# Designing a minibinder for a bacterial ATP-binding protein

Target, a bacterial ATP-binding protein or one domain of it: MLNFKKKISLTSLDEEQNIISKKISELKPVKGFSQFVLYAISELFANINEHSKAKNAFIELKIDKEKCLIKISDDGKGLRKSYNQNKIYPKDDFSAIEFALSGLSTKNFRERGFGLYSVKKLALALGGEMVIESGKAKATIQKENIKFNHLKKDIKGLSITLKTNVREINFYKHME

Starting binder: SEERARIRAEAILTAEEIVKWAKILKRLLDGGLGDRENRDSIIAIAEEIIEASEALIDYLRELQ

Predicted starting complex, target first:
Amino acid sequence: MLNFKKKISLTSLDEEQNIISKKISELKPVKGFSQFVLYAISELFANINEHSKAKNAFIELKIDKEKCLIKISDDGKGLRKSYNQNKIYPKDDFSAIEFALSGLSTKNFRERGFGLYSVKKLALALGGEMVIESGKAKATIQKENIKFNHLKKDIKGLSITLKTNVREINFYKHME
Amino acid sequence: SEERARIRAEAILTAEEIVKWAKILKRLLDGGLGDRENRDSIIAIAEEIIEASEALIDYLRELQ
């Protein structure tokens, strides 16, 4: 069982990721599940480190025998402005989320992982959901359906929440 | 081996992303070419497809 909530300076992000990875490796969950958690955290932290221009990242991890919650957010500029810096101009915050879900990075391909696209596929394979919030837009992804909502208050940065069941998973089968 | 399975999965994911990015390009082209920001977006996404395609080739060559 793990219940962990922390504000992390971006200058300490790599060190904190190593600490979190050790805590997850000490869990003895069902086959393949820790690999999913490590992968999701790695991809989401890489996204913050490389694109957000944030000062801080925020992580919440809750893992018990049945349920997993991973929430990672930052205080950076958000998806739309990150795209604009690389001359990609989504028409609004909803389109920016759509671009991110397609795996489109604000950095060249060789310097990124497989990002939100693969994290989404794995979370859905575990019977879960993904929530993305940036600027004025919120997307909830569940069972291959995407629901968009307009946030009443703009958020700073990017917030991603994964809620899954704790299940055995063949990691590479669900990445195809 | 586990490394070979990882490389294969990454190649397939790369191909799937290229397909999705090409669909975005078509949508942006359908919006017309009069807008500078639209043209810039098209160029930047096309460059991402080129780099992803080169990475895909590298993955396949390393499986030999």

Every structure and binding effect described here was predicted by computation, not measured.

## The target-facing side of helix 1

Round 1 tested E10M, which basically caused a large drop in predicted binding. Glu10, on the binder's first helix, had lain against the target's Phe114. Methionine might seem a natural partner for an aromatic ring, but the variant could not be placed reliably on the target, and the original contact did not explain why.

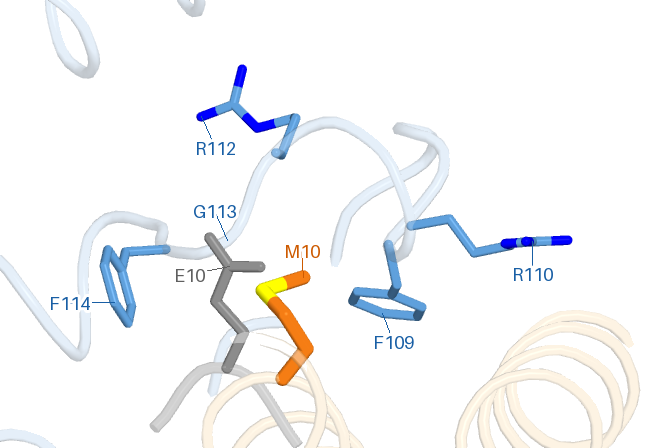
E10M near the target's Phe109, Arg112 and Phe114, with the old side chain gray, the new one orange and target residues blue. In every panel, a dashed line is a polar contact in that particular model; a bond that most other predictions lack is treated as absent in the text.

Round 2 introduced W21L, and predicted affinity worsened sharply. The binder's Trp21 had hydrogen-bonded to the backbone of the target's Ser102 and rested against Ser102, Gly103, Leu104 and Phe109. Leucine gave no dependable complex, perhaps because a smaller, branched side chain could not cover the same surface as the flat indole.

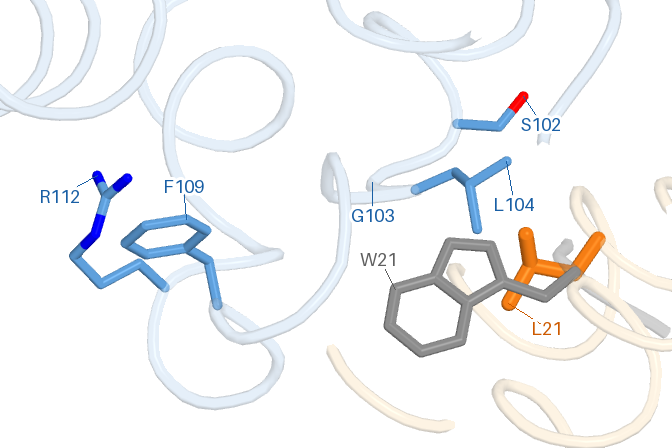
W21L beside the target's Ser102, Gly103, Leu104 and Phe109.

In round 3, A9N was likely a major setback for binding. The binder's Ala9 had sat against the target's Tyr172, and with asparagine the binding mode became uncertain. A larger, polar group probably fitted poorly where a methyl had met the ring.

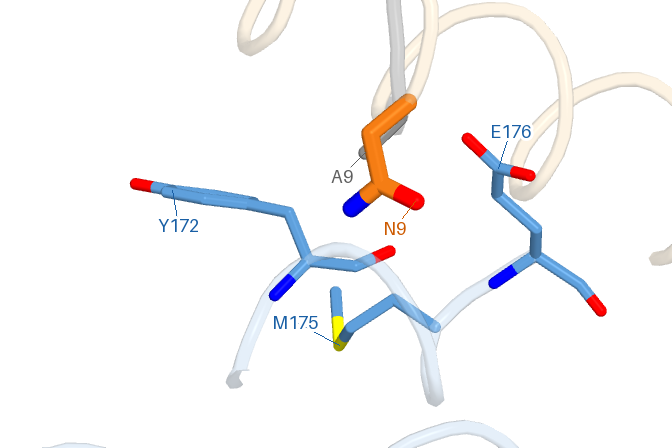
A9N with the target's Tyr172, Met175 and Glu176.

## The surface around the target's Leu104

What E48Q did in round 4 was improve predicted binding. Glu48, on the binder's second helix, had packed against the target's Leu104. Glutamine kept that contact, reached Ser105 and hydrogen-bonded to its backbone. An amide can donate a hydrogen bond where a carboxylate cannot, and costs less to shield from water, which may explain the gain. This variant became the parent sequence.

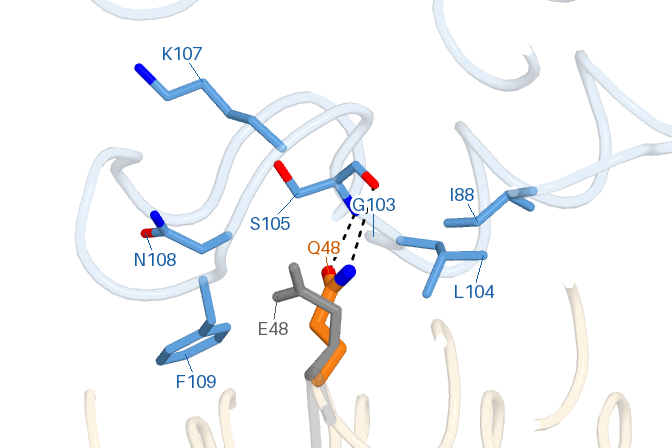
E48Q beside the target's Leu104, Ser105 and Lys107.

Round 5 tried W21I, and expected affinity fell steeply. With the tryptophan's packing and its bond to the target's Ser102 removed, no convincing complex emerged. Isoleucine is as hydrophobic as leucine, and its similar result suggested that hydrophobicity alone was insufficient here.

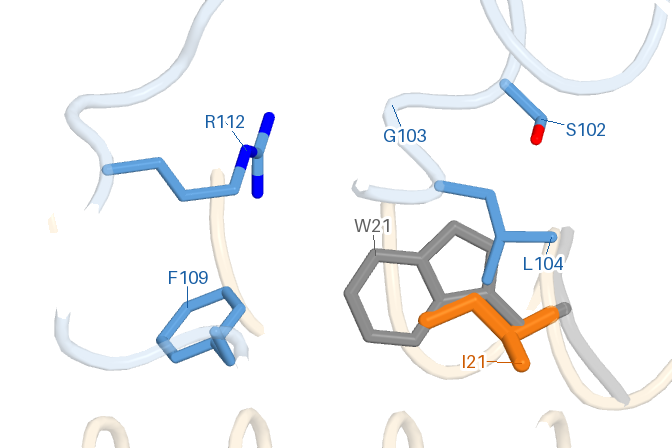
W21I near the target's Ser102, Gly103, Leu104 and Phe109.

W21F, in round 6, was likely a wash for binding. Phenylalanine lost the contacts with the target's Ser102 but still covered Gly103, Leu104 and Phe109, while the binder's Ile24 picked up Leu104. A broad aromatic face therefore seemed to matter more than the indole's hydrogen bond. The parent sequence kept tryptophan.

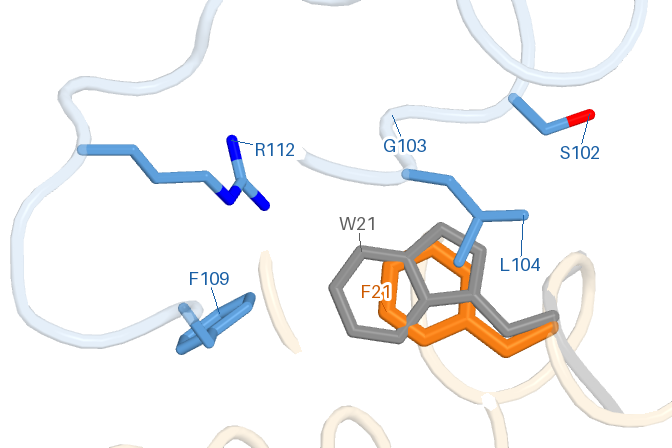
W21F among the target's Ser102, Gly103, Leu104 and Phe109.

## The far end of helix 2

Round 7 brought D58Y, whose basic effect was to cut predicted binding severely. The binder's Asp58 had formed a salt bridge with the target's Arg110. Tyrosine removed the negative charge and added bulk, and either could have been why the model found no trustworthy arrangement.

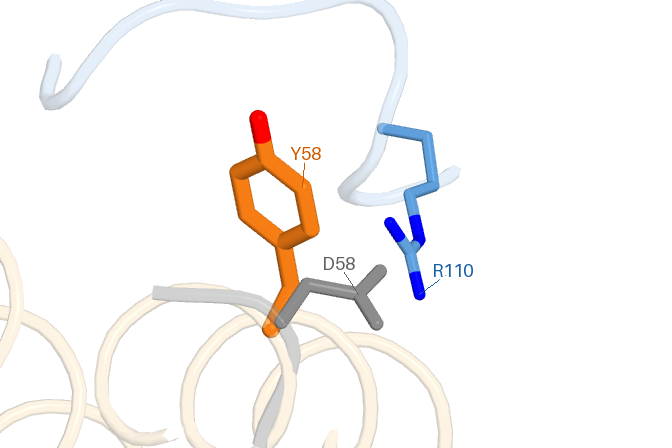
D58Y next to the target's Arg110.

Round 8 tested D58Q, and computed affinity was also far below that of the parent sequence. Glutamine is polar and less bulky than tyrosine, yet its complex was likewise uncertain. Neither replacement could form a salt bridge with the target's Arg110, which pointed to the charge as the important feature.

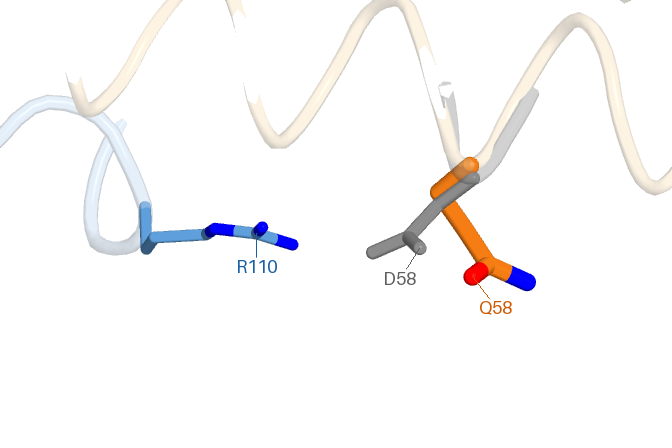
D58Q next to the target's Arg110.

## Contacts with the target's Ser102 and Tyr89

In round 9, K20N was likely an improvement in binding. Lys20, on the binder's first helix, had touched the target's Ser102 and Tyr117 but lay close to the similarly charged Lys120. Asparagine gave up Tyr117, stayed against Ser102 and added a hydrogen bond to its backbone. Relief of repulsion and the new bond could both have helped. The parent sequence now carried E48Q/K20N.

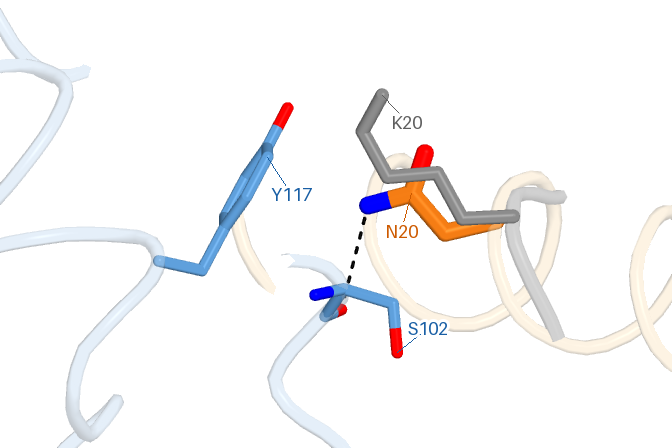
K20N with the target's Ser102 and Tyr117.

What S41A did in round 10 was greatly reduce predicted binding. Ser41, on the binder's second helix, had hydrogen-bonded to the backbone of the target's Tyr89, whereas alanine only grazed the Lys87–Tyr89 loop. Farther away, the binder's Glu10 and Leu13 lost the target's Phe114, and its Glu17 lost a salt bridge to Arg112. The small hydroxyl may thus have helped position the whole binder.

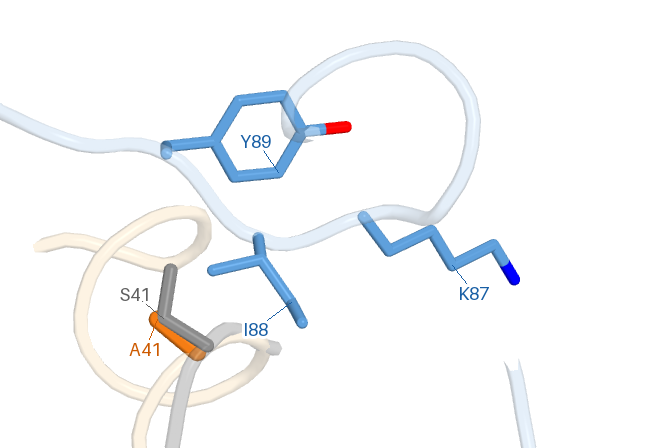
S41A beside the target's Lys87, Ile88 and Tyr89.

Round 11 repeated W21L on the updated parent sequence, and predicted affinity worsened. Here the binder's Trp21 had hydrogen-bonded to both the backbone and side chain of the target's Ser102, and packed against Ser102, Gly103 and Leu104. Leucine retained only Leu104, consistent with poorer coverage of this surface. The penalty was milder than in round 2, a reminder that a mutation's effect can depend on the surrounding sequence.

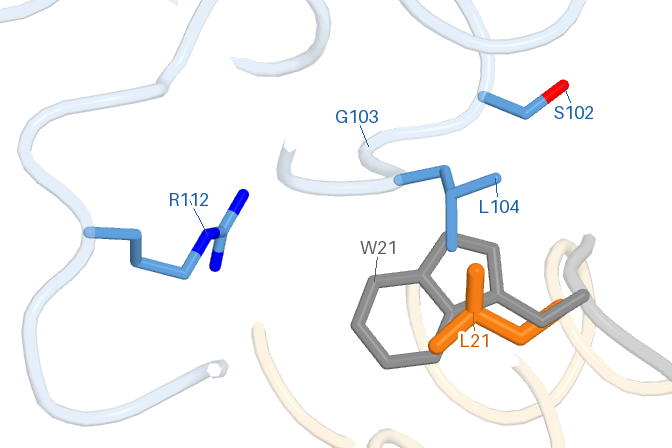
W21L near the target's Ser102, Gly103 and Leu104.

## Helix 2 along the target's loops

E51L, in round 12, was likely a serious setback for binding. The binder's Glu51 had rested against the target's Asn108, and the leucine variant had no reliable placement. A nonpolar side chain may have been a poor match for that polar neighbour.

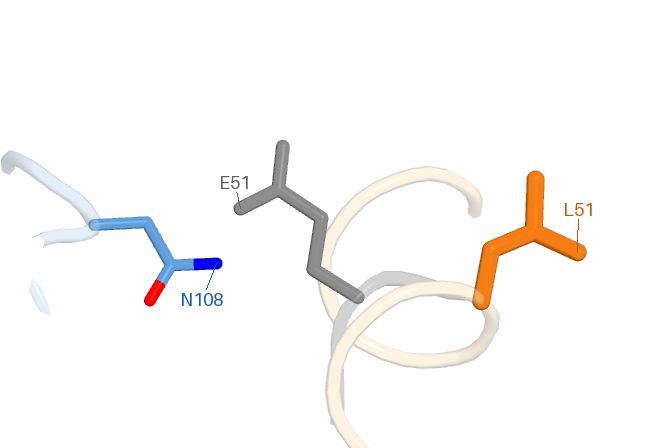
E51L beside the target's Asn108.

Round 13 tried E51H, which basically lowered predicted binding by a large margin too. Histidine is polar, yet it gave no credible complex either, so polarity alone did not suffice beside the target's Asn108. Glutamate's charge or flexible reach may have mattered. In the starting design it had also hydrogen-bonded to the backbone of the target's Phe109.

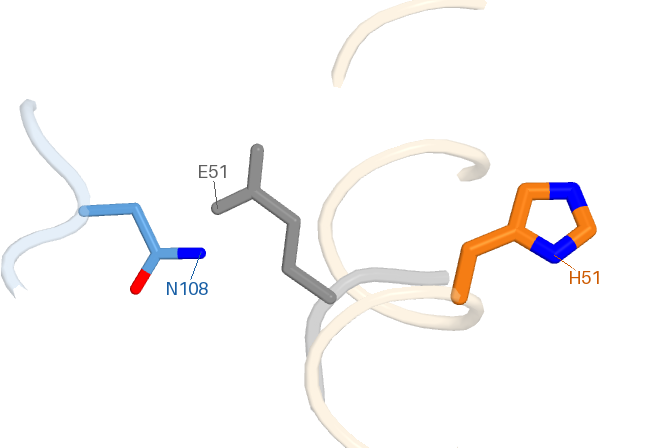
E51H beside the target's Asn108.

Round 14 introduced E37D, and modelled affinity was roughly maintained. The binder's Glu37 had leaned on the target's Tyr89, and aspartate did the same. This position apparently tolerated a shorter acid, but the mutation was not carried forward.

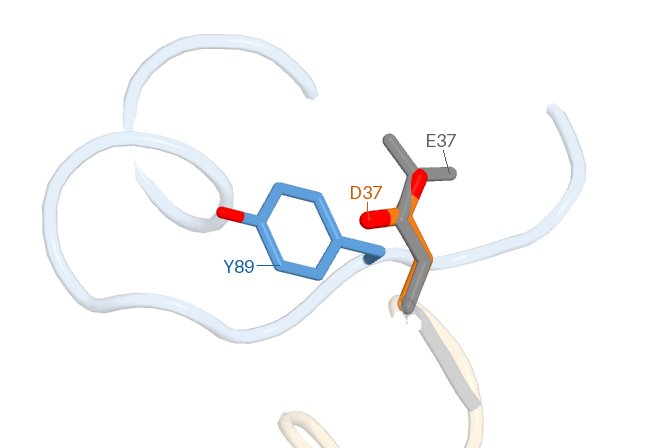
E37D against the target's Tyr89.

## The aromatic patch around the target's Phe109

In round 15, E17M was likely an improvement in binding. Glu17, on the binder's first helix, had formed a salt bridge with the target's Arg112 and touched Tyr117. Methionine gave up the bridge but nestled against Gly103, Phe109, Phe114 and Tyr117. The binder's Trp21 and Ala52 also regained contact with Phe109, and its Glu51 again hydrogen-bonded to that residue's backbone. A flexible, nonpolar chain probably suited this aromatic cluster better than a charge did. E17M joined the parent sequence.

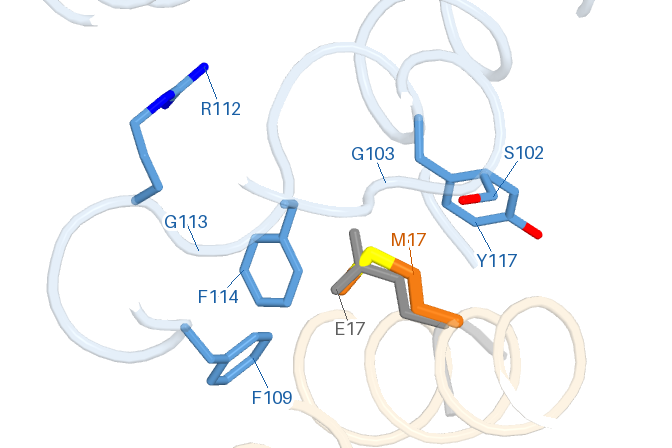
E17M among the target's Gly103, Phe109, Arg112, Phe114 and Tyr117.

What Y59H did in round 16 was leave predicted binding about as it was. Tyr59, on the binder's second helix, had only brushed the target's Phe109 and Phe114, and histidine made no persistent contact. The binder's Glu2 also lost touch with the target's Tyr172. Both contacts appeared peripheral, and the parent sequence stayed unchanged.

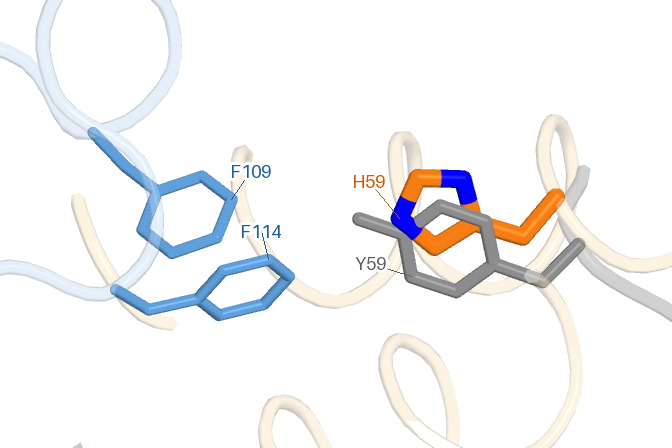
Y59H near the target's Phe109 and Phe114.

## What the target wants from a binder

The best design carried E17M/K20N/E48Q. It had a confidently modelled interface and was predicted to bind far better than the starting binder.

Final sequence: SEERARIRAEAILTAEMIVNWAKILKRLLDGGLGDRENRDSIIAIAEQIIEASEALIDYLRELQ

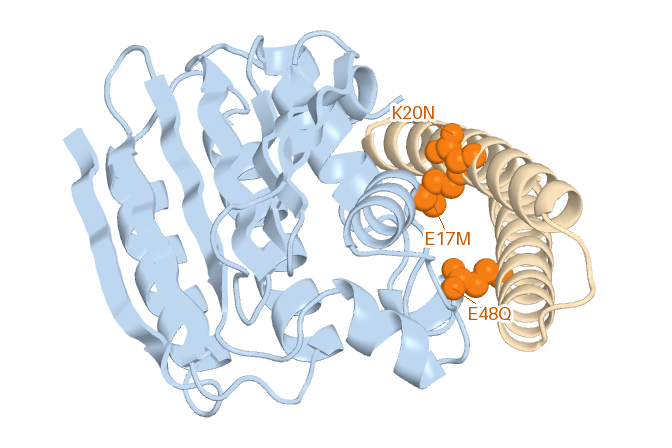
The final complex, with the target pale blue, the binder pale orange and side chains that differ from the start as orange spheres.

At the centre of the interface, the predictions favored a flexible, nonpolar methionine at binder position 17, among the target's Phe109, Phe114 and Tyr117. They also favored an aromatic ring, tryptophan or phenylalanine, at position 21 over the target's Gly103 and Leu104. Around this core they preferred neutral hydrogen-bonding groups on the binder that reached the target's backbone: Asn20 to Ser102, Gln48 to Ser105 and Lys107, and Ser41 to Tyr89.

The predictions also favored keeping the binder's small Ala9 against the target's Tyr172, along with its acids Glu10 by Phe114, Glu51 by Asn108 and Phe109, and Asp58 by Arg110. Binder positions 37 and 59 tolerated the mutations tried. Other contacts, including the binder's Leu13 against Phe114 and Tyr117 and its Glu16 salt bridge to Lys121, were never tested by mutation.

The features to avoid, on these predictions, were branched aliphatic residues at binder position 21, lysine at 20, a larger polar group at 9, loss of the hydroxyl at 41 and loss of the acid at 10, 51 or 58. Replacing glutamate with methionine helped at 17 and hurt badly at 10, although both lay beside the target's aromatic rings, so each position had to be judged in its own surroundings.